The antibody Fv covered a surface built mostly from β-strands, with a short stretch of loop, on a YtkA-like domain-containing protein from Jeotgalicoccus. Acidic side chains lay there among methionines and aromatic rings. All structures and outcomes below were computed, not measured.

Target sequence (possibly one domain of the protein): MKRFLTLFMTTIIAVTLAACGNSDADNQDHSMHENTDEVHPLEVELTVPSEITAGEAVEFKAHVFMDGEPLEADSMMFEVKKGDESIAMVDGEYQDNGDYTIDYTFEEAGTYEVIAHTDAMHQHTMPIEEVTVK

Starting Fv: VH: EVQLQQSGPELVKPGASVKISCKASGYDFDYKSINWVKQSHGKNLEWIGLINPKNGYIRYNQKFKGKATLTVDKSSRTAYMELLSLTSEDSAVYYCARNYDLTSSASVWGAGTTVTVSS VL: DIQMTQTTSSLSASLGDRVTISCRASQDIYDRVHWYQQKPDGTVNLLIFYTSFLSSGVPSRFSGSGSGTDYSLTISNLEQEDIATYFCQQRKSRVRTFGGGTKLEIK

The predicted pose of the binder on its target:
């Protein structure tokens, strides 16, 4: 009688944080020394409505923050994919307090991925939400 | 359909200021930022900045900070750019442009406003 | 600022030709490139957004490609109406920057 051991491989992706100072005159305040003992990942929370009907405009929202503090990104782009195909790429509109939004209308029912491509503080982060449209 | 209607050409003296307008129609003005672009000598395009009409948020190209001031009037659905302390280097065509949106027509640019600074 | 370079400032081609206009970024821009057409009368149209997506109403003879730092606009089967100056723009950074433009003329 053999016990079947299911090994879950937990892949810890080490995010290499770029602590690049293309620095100006204020570099000496040592915000940069934080990069060795206070390296903070760029975090983005992507929110999509729980109920989506084809033909109805819905809001995508990405909340951008680092170490609990919201910030304005360098760029924010929402991508909508169906399978492997990118069907939309739309600039996020900055609303304040780290919030980026767009209004989007899915034309057809189906399963999609929504990706918030975010660049800030020399990092690139892209949270993904799978959505079902009826 | 979506349109951005810009004010007419301006002939101004050095040291003066000018305010040009960009009136939006055919979409909800609050939903998309208005960008401003300078074109010098029919060639180089430079992004000046944007303004979000919903909340008044402004992002400037640092090169134009202090030169350009962006505002909106939501009741008239009009964006404005004021250029200060004009020199001959400010002589250009200035465009307003809306951020694009896949769920509507392609991005929209105004026809441009020619500013000529001459003594 | 991210610099966008269009090394060809002008080119001439014949009707029906296929032309490729190049644009290089000073750093990786993650496909965040738009292409604009400026007609001789000054009218500016968005042709291609985010490297390869065709803007609504733009003829399918226009296409875009590239990755990393190197991007291009291709026009197949040139028509008279394609006489224009073509600009790339990066949208990776907070400060959007344009290439210097490529003026296309028909022989």
């Amino acid at each position: 009688m053999k016990r079947f051991l299911t090994l879950f491989m937990t892949t810890i992706i080490a995010v290499t944080l770029a602590a690049c100072g293309n620095s100006d005159a204020d570099n000496q305040d040592h915000s940069m020394h934080e990069n060795t003992d206070e390296v903070h990942p760029l975090e983005v929370e992507l929110t999509v409505p729980s109920e989506i009907t084809a033909g109805e405009a819905v809001e995508f929202k990405a909340h951008v923050f680092m170490d609990g503090e919201p910030l304005e990104a360098d760029s924010m782009m929402f991508e909508v994919k169906k399978g492997d195909e990118s069907i939309a790429m739309v600039d996020g509109e900055y609303q304040d307090n780290g919030d980026y939004t767009i209004d989007y209308t899915f034309e057809e029912a189906g399963t999609y991925e929504v990706i918030a491509h975010t660049d800030a503080m020399h990092q690139h982060t892209m949270p993904i939400e799978e959505v079902t449209v009826k | 359909e979506v349109q951005l209607q810009q004010s007419g050409p301006e002939l101004v003296k050095p040291g003066a200021s000018v305010k040009i307008s960009c009136k939006a129609s055919g979409y909800d003005f609050d939903y998309k930022s208005i960008n401003w672009v300078k074109q010098s000598h029919g060639k180089n395009l430079e992004w000046i900045g944007l303004i979000n009409p919903k909340n008044g948020y402004i992002r400037y190209n640092q090169k134009f900070k202090g030169k350009a001031t962006l505002t909106v009037d939501k009741s008239s659905r009009t964006a404005y750019m004021e250029l200060l302390s004009l020199t001959s280097e400010d002589s250009a065509v200035y465009y307003c442009a809306r951020n694009y949106d896949l769920t509507s027509s392609a991005s929209v640019w105004g026809a441009g406003t020619t500013v000529t600074v001459s003594s | 600022d991210i610099q966008m370079t269009q090394t060809t400032s002008s080119l001439s081609a014949s009707l029906g030709d296929r032309v490729t206009i190049s644009c290089r970024a000073s750093q990786d821009i993650y496909d965040r490139v738009h292409w604009y057409q400026q007609k001789p009368d000054g009218t500016v149209n968005l042709l291609i957004f985010y490297t390869s997506f065709l803007s609504s109403g733009v003829p399918s003879r226009f296409s875009g490609s590239g990755s990393g730092t190197d991007y291009s606009l291709t026009i197949s089967n040139l028509e008279q109406e394609d006489i224009a100056t073509y600009f790339c723009q990066q949208r990776k950074s907070r400060v959007r920057t344009f290439g210097g433009g490529t003026k296309l003329e028909i022989k």

Numbering is sequential along each chain. Binder residues are marked HC (heavy chain) or LC (light chain), and unmarked residues belong to the target. Each design was made from, and compared with, the best so far, called the reference.

## Design 1: HC N99→T

HC N99, in CDR-H3, hydrogen-bonded to E93. Against the reference, the mutation was predicted to leave binding about the same. Threonine gave up that bond and rested against D91, so the bond seemed replaceable.

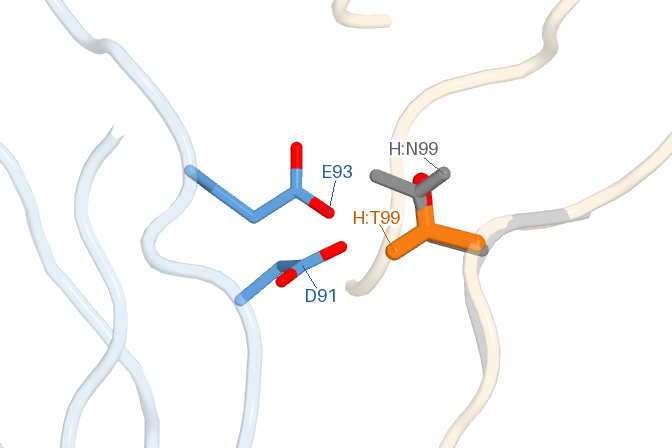
HC N99→T near D91 and E93, with the old side chain gray, the new one orange and target residues blue, as in all close-ups. These views use one predicted model apiece and draw its polar contacts as dashes; the discussion ignores those that don't recur across predictions.

## Design 2: HC S33→M

HC S33, in CDR-H1, hydrogen-bonded to E93 through both backbone and hydroxyl. With methionine there, affinity was expected to stay put. The backbone bond survived, and new packing against E93 and Y94 may have offset the missing hydroxyl.

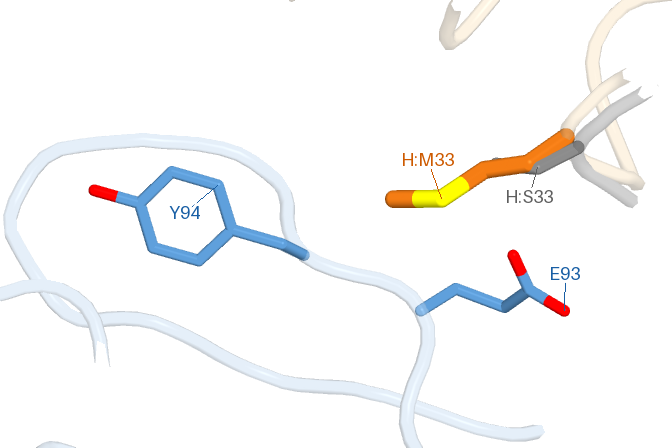
HC S33→M beside E93 and Y94.

## Design 3: HC N52→W

HC N52, in CDR-H2, hydrogen-bonded to the backbone of Y94. The prediction for tryptophan: a far worse binder. The variant could not be placed reliably, leaving its contacts unknown. An indole was plausibly too bulky where a small amide had approached the strand.

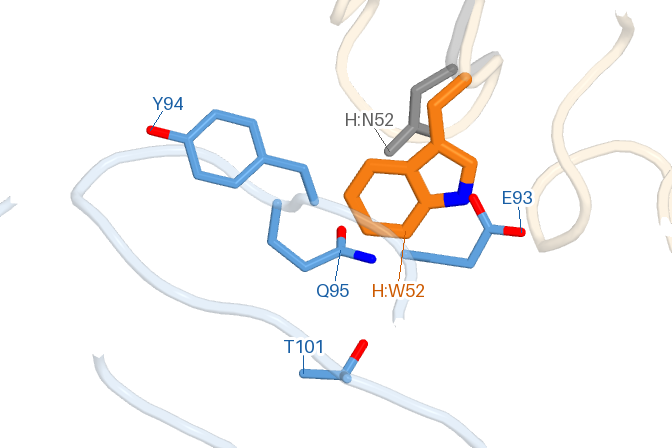
HC N52→W, overlaid on the earlier design's pose, near E93, Y94 and Q95.

## Design 4: HC Y100→F + LC K92→F

HC Y100, in CDR-H3, only grazed M89, V90 and D91. LC K92, in CDR-L3, lay against D119, formed a salt bridge with it and made a backbone hydrogen bond to S75. One would have expected the double variant to bind about as tightly as the reference. HC F100 packed against M89, while LC F92 kept only the packing on D119. The lysine's polar contacts looked dispensable, although one mutation could have masked the other.

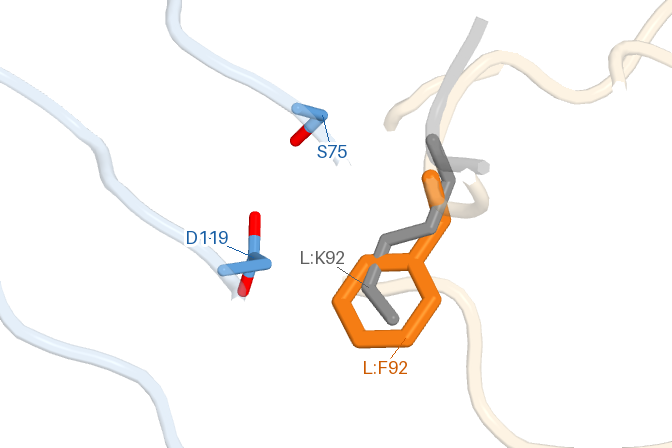
LC K92→F beside S75 and D119.

## Design 5: HC K54→R

HC K54, in CDR-H2, brushed Q95. Arginine had little effect on predicted binding. It formed a salt bridge with E59, but such peripheral pairs often gain little over solvation by water.

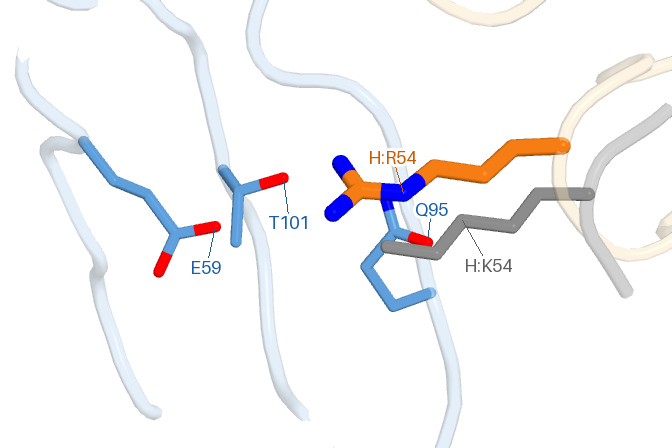
HC K54→R with E59, Q95 and T101.

## Design 6: HC G56→D + HC Y57→R

In CDR-H2, HC G56 had no lasting contact, while HC Y57 hydrogen-bonded to E72 and packed against E72 and Y94. With both mutations, predicted binding went up, and this design became the reference. HC R57 traded the ring's contacts for a salt bridge with D96, HC D56 made no steady contact, and LC R94 lost its bond to the E72 backbone. The new charge pair may have helped, or the aspartate may have shaped the loop; the two were not separated.

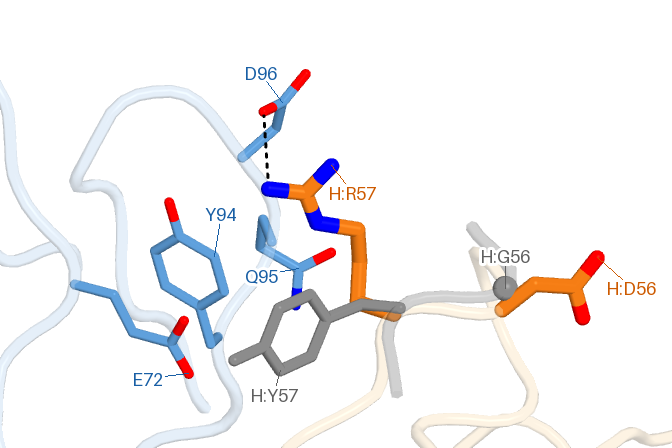
HC G56→D + HC Y57→R near E72, Y94 and D96.

## Design 7: LC K92→N

LC K92 still engaged S75 and D119. Against the reference, asparagine was predicted to make a far poorer binder. It scarcely reached D74, S75 or D119. LC R94 gained contacts at E72 and A73, but HC R59 lost its bonds to the A73 and D74 backbone, and HC Y100 its bond to the M89 backbone. Since phenylalanine had been tolerated in design 4, enough bulk to cover D119 probably mattered more than charge.

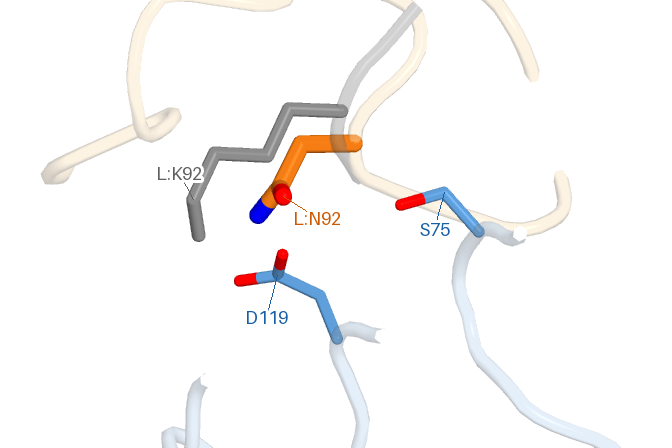
LC K92→N beside S75 and D119.

## Design 8: HC R57→H

HC R57 formed a salt bridge with D96. With histidine in its place, affinity was expected to increase, and the mutation was carried forward. HC H57 recovered the tyrosine's hydrogen bond to E72 and packing against E72 and Y94, while HC Y100 slipped off V90. A polar ring apparently suited this spot better than a flexible cation. Histidine and tyrosine were never compared directly alongside HC D56.

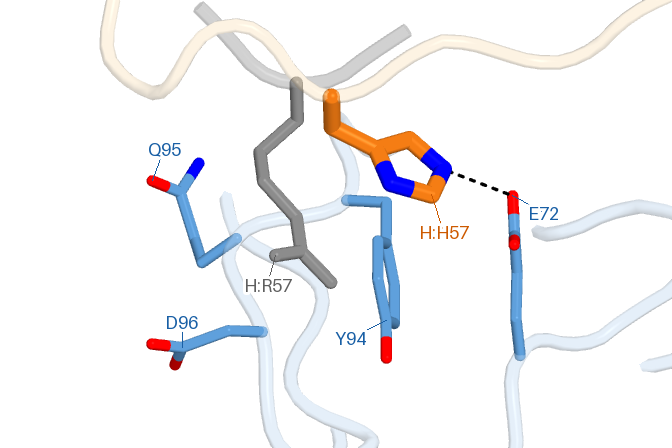
HC R57→H near E72, Y94 and D96.

## Design 9: HC S33→H

HC S33 retained its backbone and side-chain bonds to E93. The prediction for histidine: essentially no change in binding. It kept both, packed against E93 and Y94, and bonded to the Y94 backbone. Salt bridges appeared from HC K32 to E93 and from LC R94 to D74, but HC N99 lost its bond to E93 and LC R32 its packing on H117. Gains and losses may have cancelled.

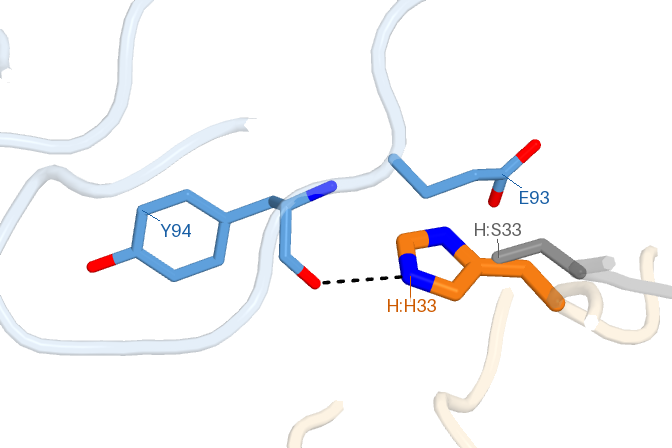
HC S33→H beside E93 and Y94.

## Design 10: LC S93→G

LC S93, in CDR-L3, only skimmed D74. One would have expected the glycine variant to bind more tightly, and it became the reference. Glycine also skimmed D74, so contacts did not explain the gain. Its backbone freedom may have helped seat the neighbouring LC K92 and LC R94.

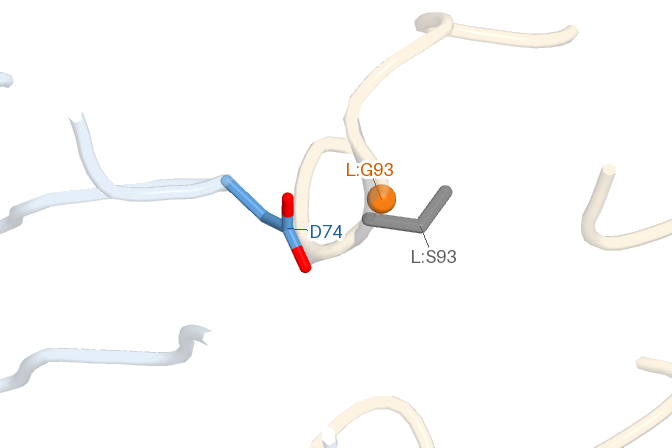
LC S93→G beside D74.

## Design 11: LC R32→I

LC R32, in CDR-L1, formed a salt bridge with D119, hydrogen-bonded to S75 and the H117 backbone, and lay against H117. Isoleucine weakened predicted binding. It made only glancing contact with S75, and several heavy-chain contacts shifted too. A short, nonpolar side chain presumably could not replace a guanidinium group linking neighbouring strands.

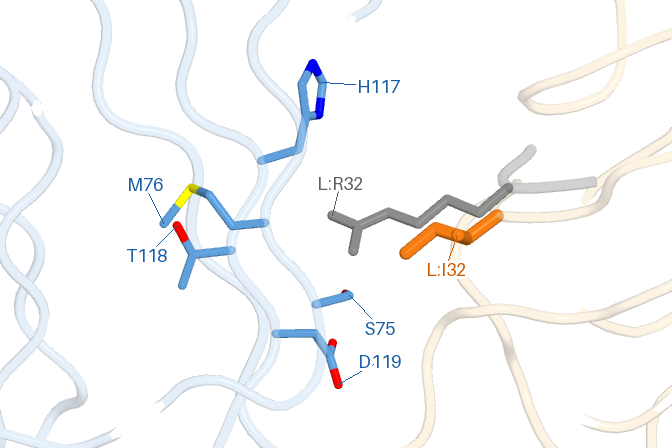
LC R32→I near S75, H117 and D119.

## Design 12: LC Y30→F

LC Y30, in CDR-L1, packed against H124. With phenylalanine, predicted binding stayed put. The packing persisted, suggesting that the hydroxyl added little.

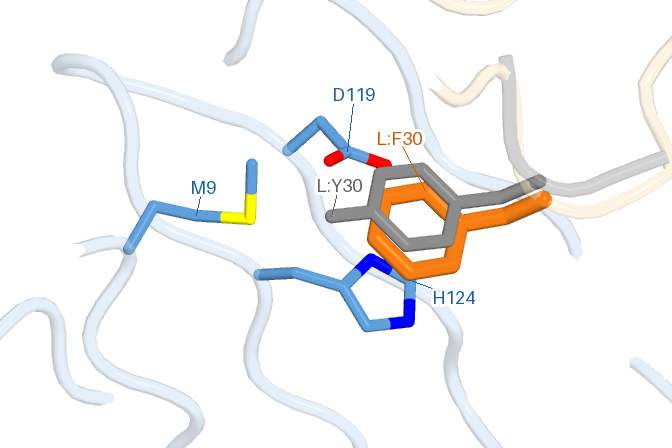
LC Y30→F near D119 and H124.

## Design 13: HC S105→L

HC S105, in CDR-H3, had no steady partner on the target. Against the reference, leucine was predicted to leave binding much as it was. It found no partner either, so its hydrophobic surface likely went unused.

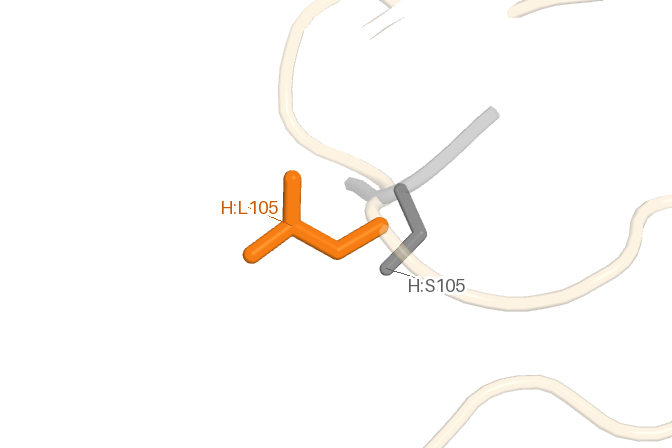
HC S105→L, with no target residue close enough to draw.

## Design 14: LC D31→N

LC D31, in CDR-L1, made no persistent target contact. With asparagine there, affinity was expected to hold steady. The amide also stayed clear, and removing a negative charge near this acidic surface brought no evident benefit.

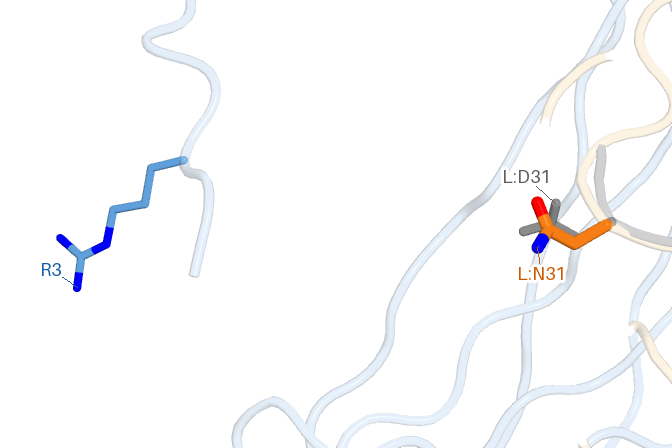
LC D31→N with target R3.

## Design 15: LC G93→R

LC G93 lay in light contact with D74. The prediction for arginine: a far worse binder. It formed a salt bridge with D74, yet HC R59 lost its packing there, LC Y30 left H124, and HC Y31 lost its bond to the D103 backbone. Glycine over serine over arginine suggested that a side chain here interfered with how the Fv sat.

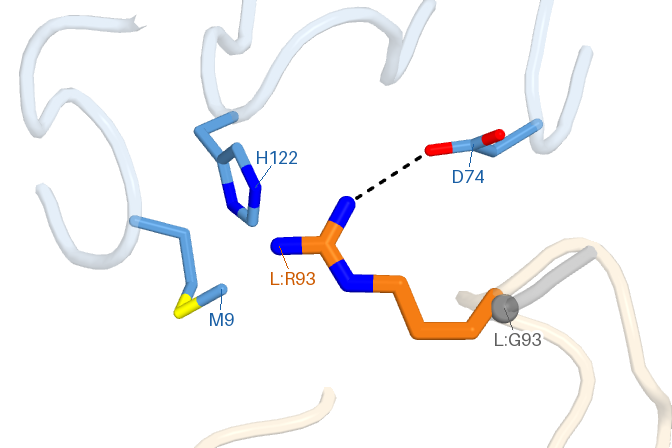
LC G93→R with M9, D74 and H122.

## Design 16: HC Y31→K + LC S52→N

HC Y31, in CDR-H1, packed against D103 and hydrogen-bonded to its backbone; LC S52, in CDR-L2, had no regular contact. One would have expected this variant to bind about as tightly as the reference. HC K31 formed a salt bridge with D103, and LC N52 stayed off the target. The charge pair perhaps made up for the ring and some packing lost elsewhere.

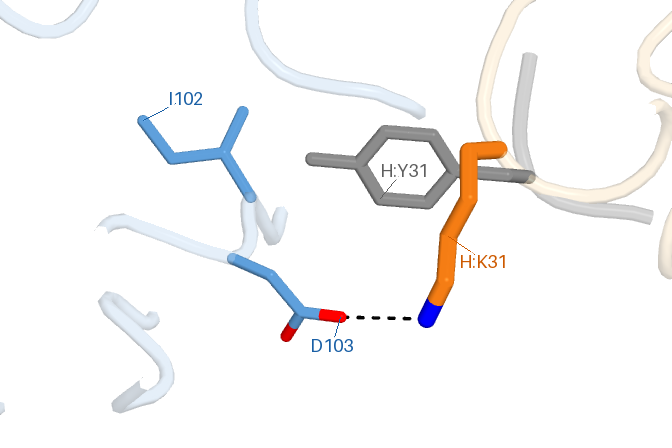
HC Y31→K beside I102 and D103.

## Design 17: HC L102→A + LC D31→N

HC L102, in CDR-H3, packed against V90 and Y104, while LC D31 had no steady partner. Together the mutations had little effect on predicted binding. HC A102 hardly reached V90, and LC N31 again stayed clear. As LC D31→N alone had been neutral, the leucine's packing probably contributed little.

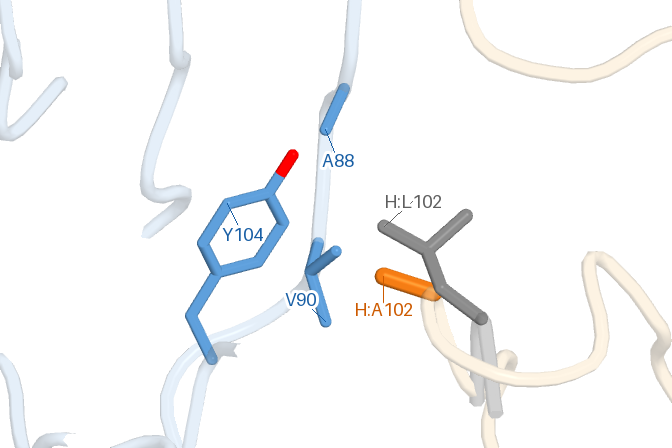
HC L102→A near A88, V90 and Y104.

## What the target wanted

The best overall was design 10, carrying HC G56→D + HC Y57→H + LC S93→G. It was predicted to bind far better than the starting Fv, with a confidently modelled interface.

Final Fv: VH: EVQLQQSGPELVKPGASVKISCKASGYDFDYKSINWVKQSHGKNLEWIGLINPKNDHIRYNQKFKGKATLTVDKSSRTAYMELLSLTSEDSAVYYCARNYDLTSSASVWGAGTTVTVSS VL: DIQMTQTTSSLSASLGDRVTISCRASQDIYDRVHWYQQKPDGTVNLLIFYTSFLSSGVPSRFSGSGSGTDYSLTISNLEQEDIATYFCQQRKGRVRTFGGGTKLEIK

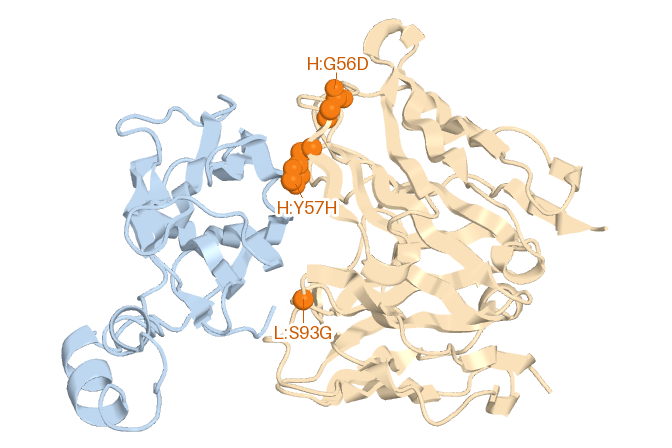
The final complex, target pale blue and binder pale orange, with side chains that differ from the start as orange spheres.

The predictions favored a long, positive hydrogen-bond donor at LC 32 to span S75, H117 and D119, and enough bulk at LC 92 to cover D119. They favored glycine at LC 93, a small amide at HC 52 against the Y94 backbone, and a polar ring at HC 57 against E72 and Y94. The separate value of HC D56 remained unknown.

HC R59 at E72, LC R91 at D91, and the LC Y50 and LC F53 rings around M89 also carried the modelled interface, but were never varied. HC 31, 33, 54, 99 and 102 accepted the substitutions tried, as did LC 30 with its ring retained.

The predictions argued against tryptophan at HC 52, arginine at LC 93, and shortening LC 32 to isoleucine or LC 92 to asparagine. Acidic as this surface was, a new salt bridge was no reliable route to higher predicted affinity.